Student: The target is a thiol-disulfide isomerase-like thioredoxin from Paenibacillus: MSVVELTSIEEIDSFIEINPLSMLYVSQEDCNVCHAIYPKLKTMLKLYPKLALARVNASQVEEITGRFLIFSVPTILIFLDGREYLREGRFVQFEQLKKQLQLLSDEV

The starting design is a 91-residue minibinder: SLSRRSRRALRAARRASRAFLAQIEAQGGRATQAEFEAWRRRVLRALEGIPEDSPIRQHLVRTLEGAIIDNIRIFLNGLRGLIEQLLEALR

Here is the predicted structure of the unmutated complex.
Amino acid sequence: MSVVELTSIEEIDSFIEINPLSMLYVSQEDCNVCHAIYPKLKTMLKLYPKLALARVNASQVEEITGRFLIFSVPTILIFLDGREYLREGRFVQFEQLKKQLQLLSDEV
Amino acid sequence: SLSRRSRRALRAARRASRAFLAQIEAQGGRATQAEFEAWRRRVLRALEGIPEDSPIRQHLVRTLEGAIIDNIRIFLNGLRGLIEQLLEALR
């Protein structure tokens, strides 16, 4: 499973539009919490092959924060059919997230 | 009008936040705690032009209460996006 790195707003908008179920993981380089959470998230997402995962570095794509109203990192955004369905911050409840992802995966 | 006053307040908050982002960039991406607090006070003061019972003002004040110096560049860009959406909605 390869993870897509998105480096522009145009790529991000296209990614959301093309994939029926997608996740954006928004982080930055000097974010220790981001580094701690991402491996757990990636391992968990192997259970949901219909979900397309992409990473965005908020320091490289500064426009993402205004575009999606992001005020801190990490931020997890989940899109269903091009619309934001769910977002999580650094206090991710992984069991709750898994329940939501199972429900969303059953609908695509 | 209340809409005109609210737009003026939002534009003032946007100006203060743009100026602070430029200041941070000129200083190598860092700000002191005192500079951060001065910026937050200036924005909160600008928002006094919006009625106290306005959902717009209440939302912005809650957003600003979550600002921390560690994420200030990300916060300023997010705040700019929020202010721009609010200004569009008030047209």

How does it sit?

Tutor: Mostly along its fourth helix. Binder Ile74 rests against target Thr65, Ile70, Phe71, Ser72 and Val73. Binder Thr63, Phe75 and Leu82 also meet target Phe71, while Leu82 and Gln85 touch target Leu69. Binder Asn71 lies against target Ser72, and binder Arg73 forms a salt bridge with target Glu62. However believable, these structures and binding effects are computed, not measured.

Student: The first mutant takes threonine 63 to isoleucine, glycine 78 to alanine and glutamine 85 to glutamate. Thr63 touches target Phe71, Gln85 touches target Leu69, and Gly78 grazes both.

Tutor: It underperforms the start in silico, with no reliable placement on the target. Alanine may crowd the interface, but the swaps cannot be separated.

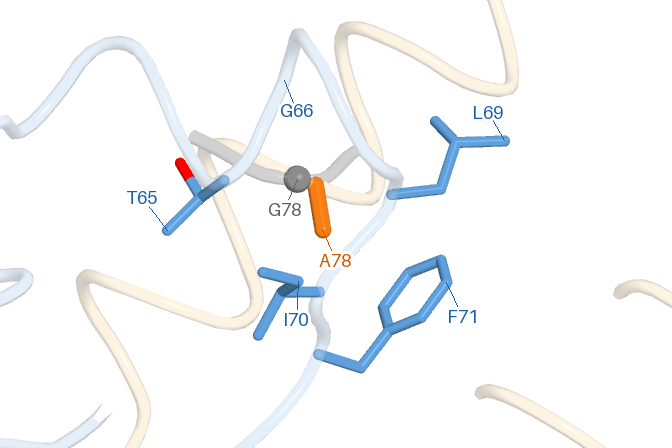
Glycine 78 to alanine near target Thr65, Leu69 and Phe71, with the old residue gray, the new orange and the target blue. These views use one predicted model apiece and draw its polar contacts as dashes; a bond that most other predictions lack is treated as absent in the text.

Student: What about threonine 63 to asparagine with phenylalanine 75 to arginine? Both originals contact target Phe71.

Tutor: The pair is predicted to diminish binding, and its position is uncertain. Polar side chains may cover that aromatic ring poorly.

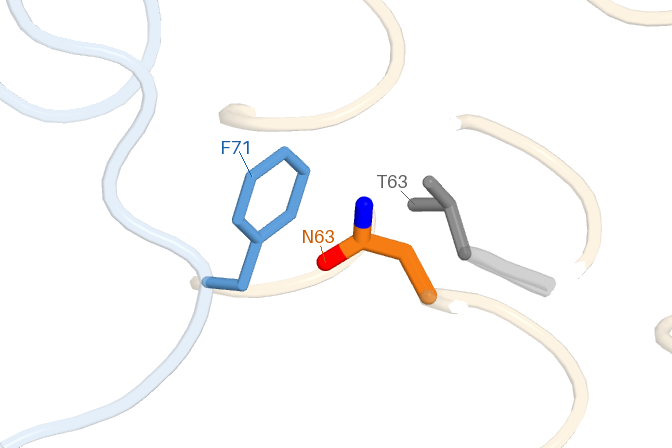
Threonine 63 to asparagine beside target Phe71.

Student: And leucine 82 to arginine, where leucine meets target Leu69 and Phe71?

Tutor: That underperforms in silico, so the start remains the current lead. No dependable pose emerges; a charge probably suits those hydrophobic neighbours badly.

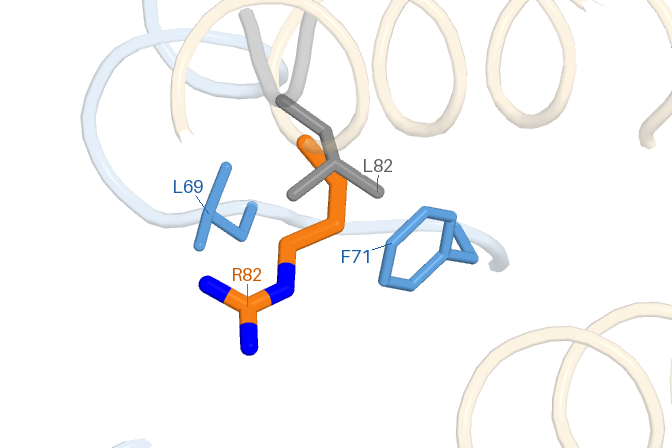
Leucine 82 to arginine with target Leu69 and Phe71.

Student: Next is asparagine 77 to leucine. The asparagine only brushes target Glu62, Thr65 and Gly66.

Tutor: It is predicted to boost binding greatly and becomes the current lead. Leu77 settles against target Glu62 and Thr65, probably covering their nonpolar portions, although binder Ile74 loses target Val73.

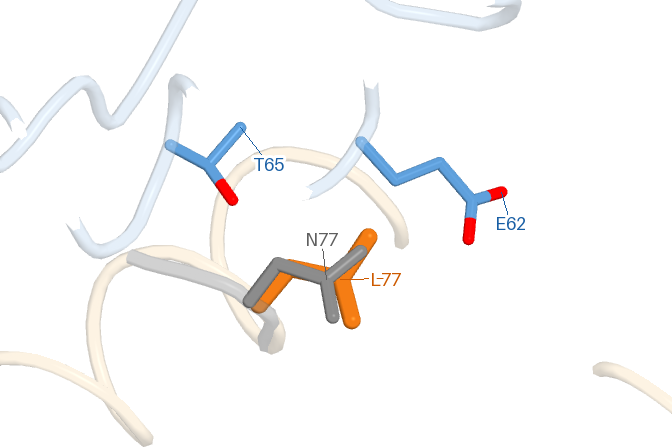
Asparagine 77 to leucine beside target Glu62 and Thr65.

Student: Now take isoleucine 74 to leucine, phenylalanine 75 to tyrosine and glycine 78 to alanine. All border target Phe71, and Ile74 also contacts target Thr65, Ile70 and Ser72.

Tutor: This mutant badly underperforms the current lead in silico. Without a trustworthy pose, I can only suspect that the closely fitted centre is disturbed.

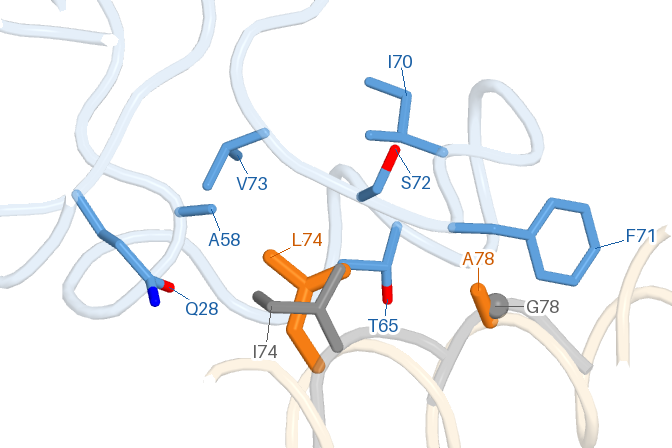
Isoleucine 74 to leucine and glycine 78 to alanine near target Thr65, Ile70 and Phe71.

Student: What about glycine 78 to phenylalanine alone? The glycine skims target Thr65, Leu69, Ile70 and Phe71.

Tutor: Predicted binding diminishes sharply, with no convincing placement. Glycine probably lets the helix approach closely, leaving no room for a ring.

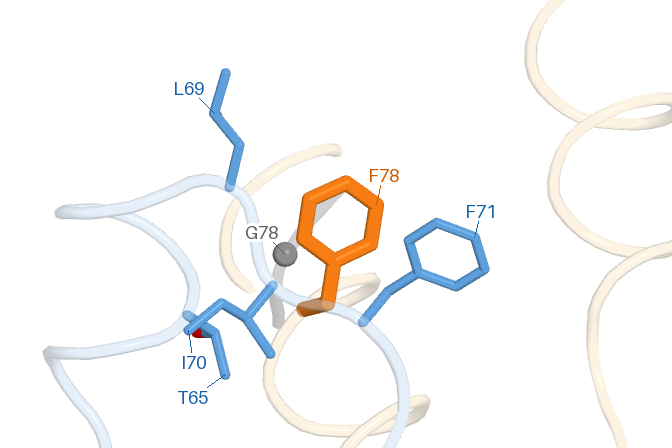
Glycine 78 to phenylalanine with target Thr65, Leu69, Ile70 and Phe71.

Student: Then asparagine 71 to glutamine with leucine 77 to arginine? Binder Asn71 touches target Ser72 and hydrogen-bonds to the backbone of target Val73; Leu77 contacts target Glu62 and Thr65.

Tutor: Together they far outperform the current lead in silico, and both are kept. Gln71 retains the hydrogen bond and Ser72 contact while adding packing against Val73. Arg77 lies along Glu62 and forms a salt bridge with it, as binder Arg73 loses its own. Binder Ile74 trades target Thr65 for Val73. Glutamine's reach and arginine's charge could both contribute.

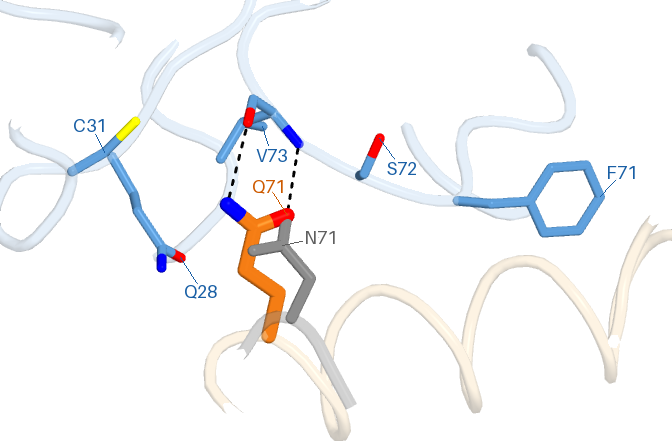
Asparagine 71 to glutamine near target Phe71, Ser72 and Val73.

Student: How about arginine 18 to glutamate, threonine 63 to isoleucine and aspartate 70 to serine? Only Thr63 has a steady partner, target Phe71.

Tutor: Predicted binding is about unchanged, so the current lead stays. Ile63 still meets Phe71, suggesting either branched side chain serves, and the other two make no lasting contact.

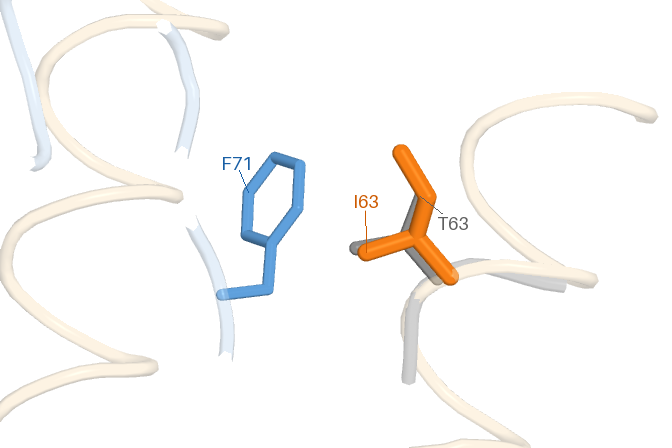
Threonine 63 to isoleucine beside target Phe71.

Student: And arginine 77 to isoleucine, at the position paired with target Glu62?

Tutor: It underperforms in silico. Ile77 merely grazes target Glu62, Thr65 and Gly66. Binder Arg73 recovers its salt bridge, but that apparently cannot replace Arg77's combination of packing and charge pairing.

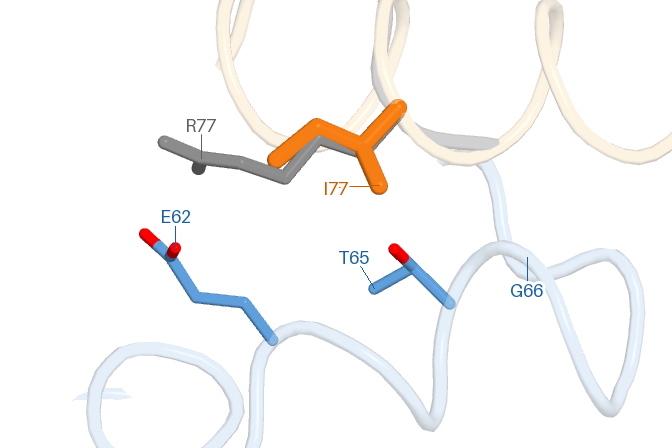
Arginine 77 to isoleucine with target Glu62, Thr65 and Gly66.

Student: What of arginine 11 to glutamate with glutamine 33 to arginine? Neither original steadily touches the target.

Tutor: The mutant roughly ties in silico and is not kept. The new residues also lack stable contacts, which probably explains why their charges matter little.

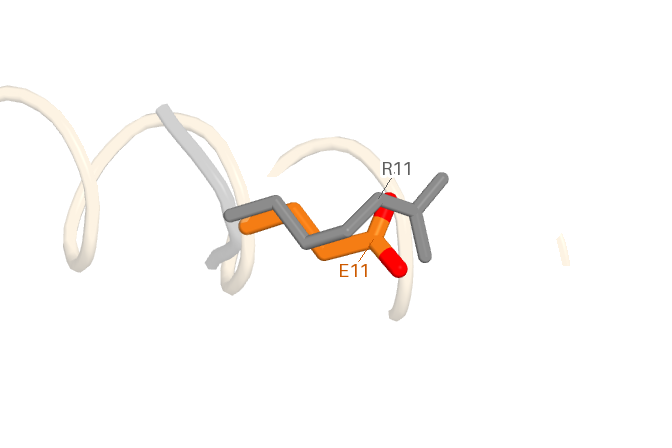
Arginine 11 to glutamate, with no target residue close enough to draw.

Student: Glutamine 33 to arginine also comes with glycine 66 to glutamate, another position without a steady partner.

Tutor: Predicted binding holds about level, and neither replacement engages the target. The current lead stands.

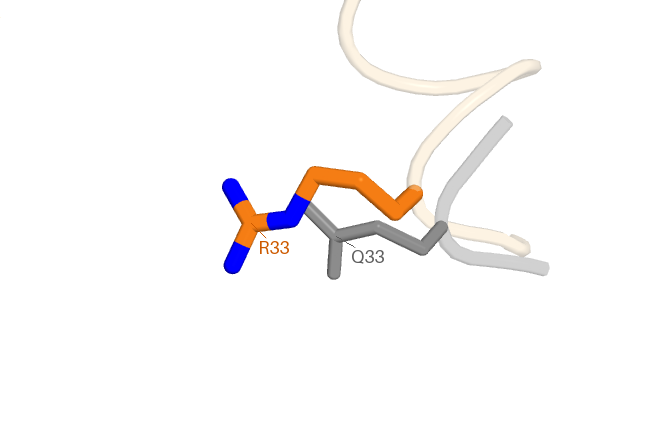
Glutamine 33 to arginine, with no target residue within drawing range.

Student: Next come tryptophan 39 to phenylalanine, valine 61 to glutamate and leucine 79 to tyrosine. Leu79 brushes target Phe71; the others have no regular contact.

Tutor: The trio is predicted to boost binding and is carried forward. Tyr79 still only brushes Phe71, and Phe39 and Glu61 stay off the interface. Binder Ile68 now meets target Ser72, but the contacts do not reveal which swap helps or why.

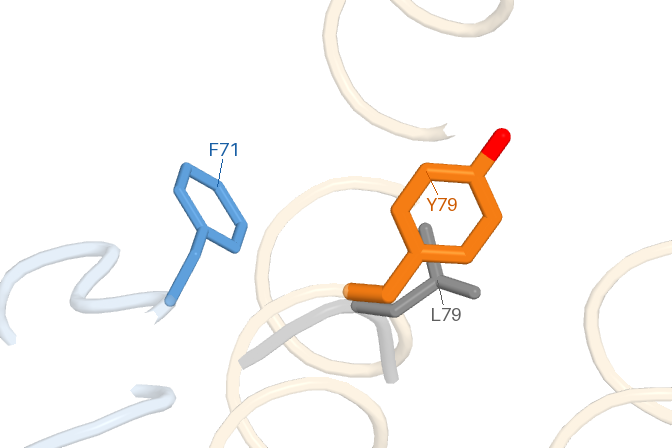
Leucine 79 to tyrosine beside target Phe71.

Student: What about arginine 77 to tyrosine, tyrosine 79 to arginine and glutamine 85 to isoleucine? The originals respectively pair with target Glu62, graze target Phe71 and touch target Leu69.

Tutor: In silico it underperforms by a wide margin, with no reliable pose. Losing Arg77's salt bridge is one plausible cause.

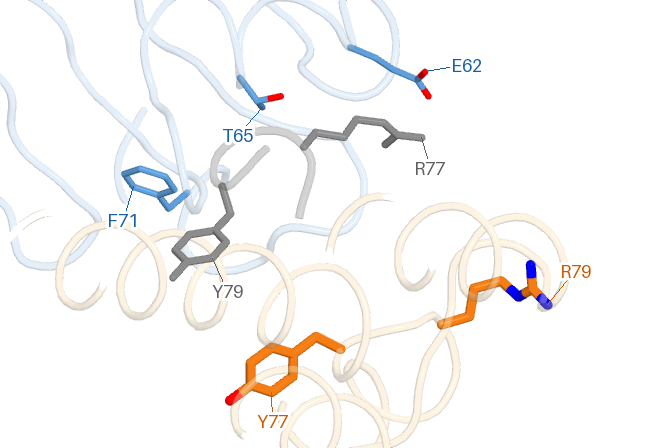
Arginine 77 to tyrosine and tyrosine 79 to arginine, overlaid on the earlier pose near target Glu62, Thr65 and Phe71.

Student: And phenylalanine 75 to tyrosine with glutamine 85 to histidine? The old residues contact target Phe71 and Leu69, respectively.

Tutor: That is predicted to diminish binding greatly. Tyr75 still lies against Phe71, while His85 has no steady partner. Either the added hydroxyl or the lost Leu69 contact could be responsible.

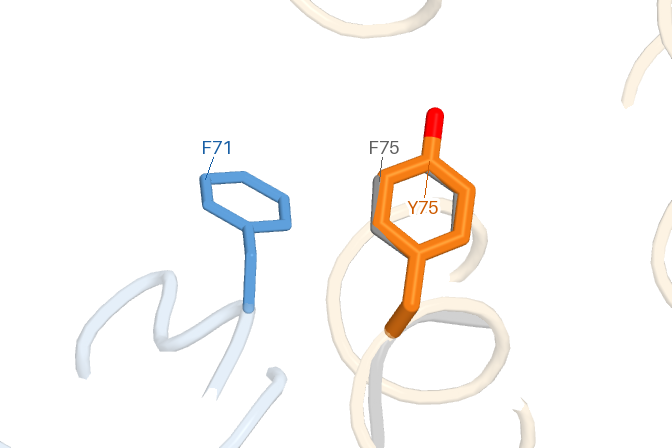
Phenylalanine 75 to tyrosine beside target Phe71.

Student: How does isoleucine 68 to arginine fare? This loop residue touches target Ser72.

Tutor: It about matches the current lead in silico and is not adopted. Arg68 sits near the like-charged target Arg90; perhaps its flexibility limits the repulsion.

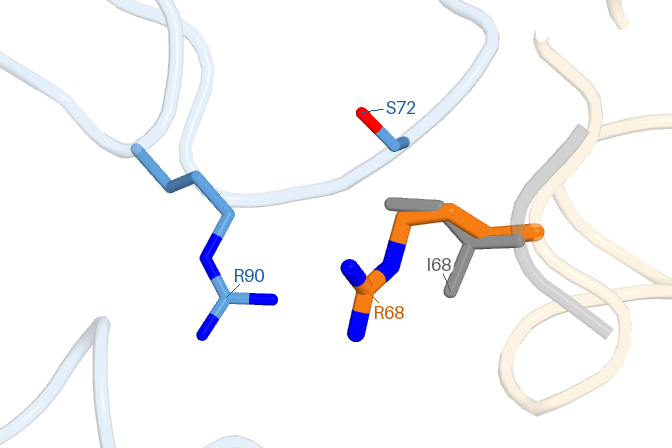
Isoleucine 68 to arginine with target Ser72 and Arg90.

Student: Then phenylalanine 75 to asparagine and arginine 77 to glycine, at the contacts with target Phe71 and Glu62?

Tutor: Predicted binding diminishes steeply, and the placement is uncertain. Removing both an aromatic ring and a salt bridge is probably costly, and glycine may also loosen the helix.

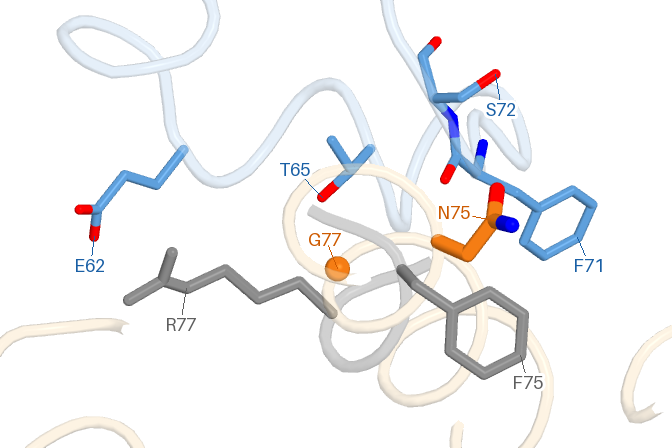
Phenylalanine 75 to asparagine and arginine 77 to glycine, overlaid on the earlier pose near target Glu62 and Phe71.

Student: What does phenylalanine 75 to tyrosine do alone, against target Phe71?

Tutor: It heavily underperforms in silico, this time without a dependable pose. So this swap needs no help from His85 to do harm. The hydroxyl may be crowded or lack a hydrogen-bond partner.

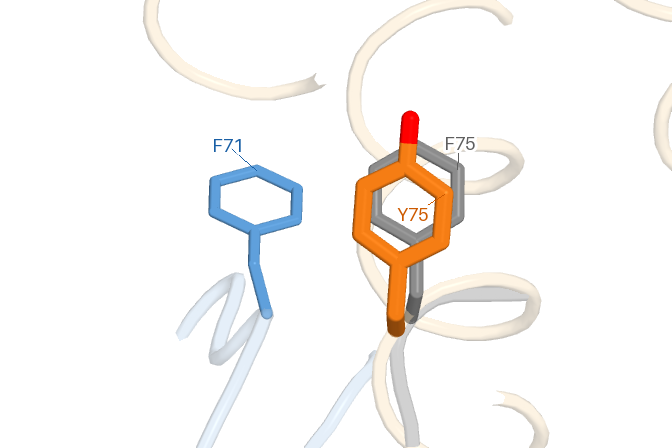
Phenylalanine 75 to tyrosine with target Phe71.

Student: Consider glutamine 71 to tyrosine, isoleucine 74 to valine and glycine 78 to histidine. Gln71 bonds to target Val73's backbone, Ile74 contacts target Gln28, Ala58 and Phe71 through Val73, and Gly78 skims the surface around target Leu69.

Tutor: The combination is predicted to diminish binding severely, and no convincing pose appears. A lost hydrogen bond, reduced packing or crowding at 78 could each contribute.

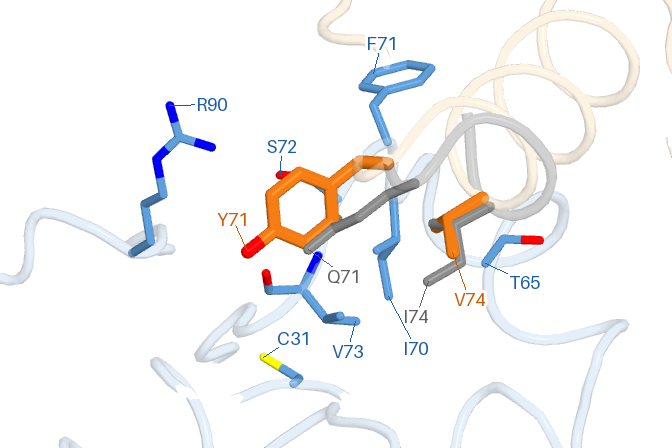
Glutamine 71 to tyrosine and isoleucine 74 to valine, overlaid on the earlier pose near target Phe71, Ser72 and Val73.

Student: Which design is best overall?

Tutor: The current lead, which carries Phe39, Glu61, Gln71, Arg77 and Tyr79. It far outperforms the start in silico, with a confidently predicted interface.

Its sequence is: SLSRRSRRALRAARRASRAFLAQIEAQGGRATQAEFEAFRRRVLRALEGIPEDSPIRQHLERTLEGAIIDQIRIFLRGYRGLIEQLLEALR

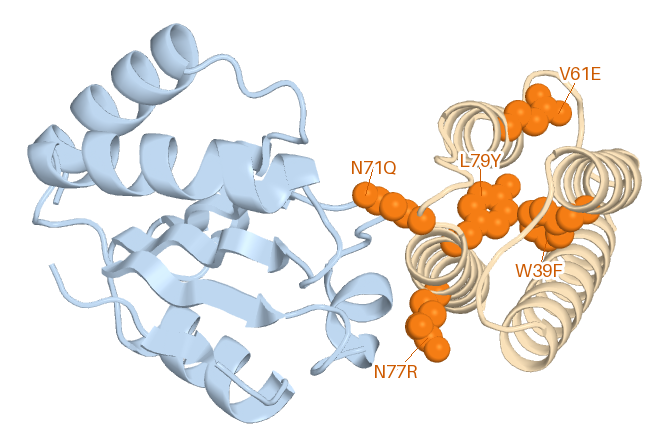
The final complex, with the target pale blue, the binder pale orange and side chains that differ from the start as orange spheres.

Student: So what does this target want from a binder?

Tutor: The predictions favor hydrophobic cover around target Phe71 and Leu69, supplied by binder Ile74, Phe75 and Leu82, with threonine or isoleucine at 63 and Gln85 alongside. They favor tiny Gly78 where the helix runs close, Arg77 paired with target Glu62, and binder Gln71 reaching the backbone of target Val73. The preferences at binder 63, 71, 74 and 85 are less certain, since those positions change only alongside others. The predictions argue against bulk at 78, arginine at 82, even an added hydroxyl at 75, and giving up the salt bridge at 77.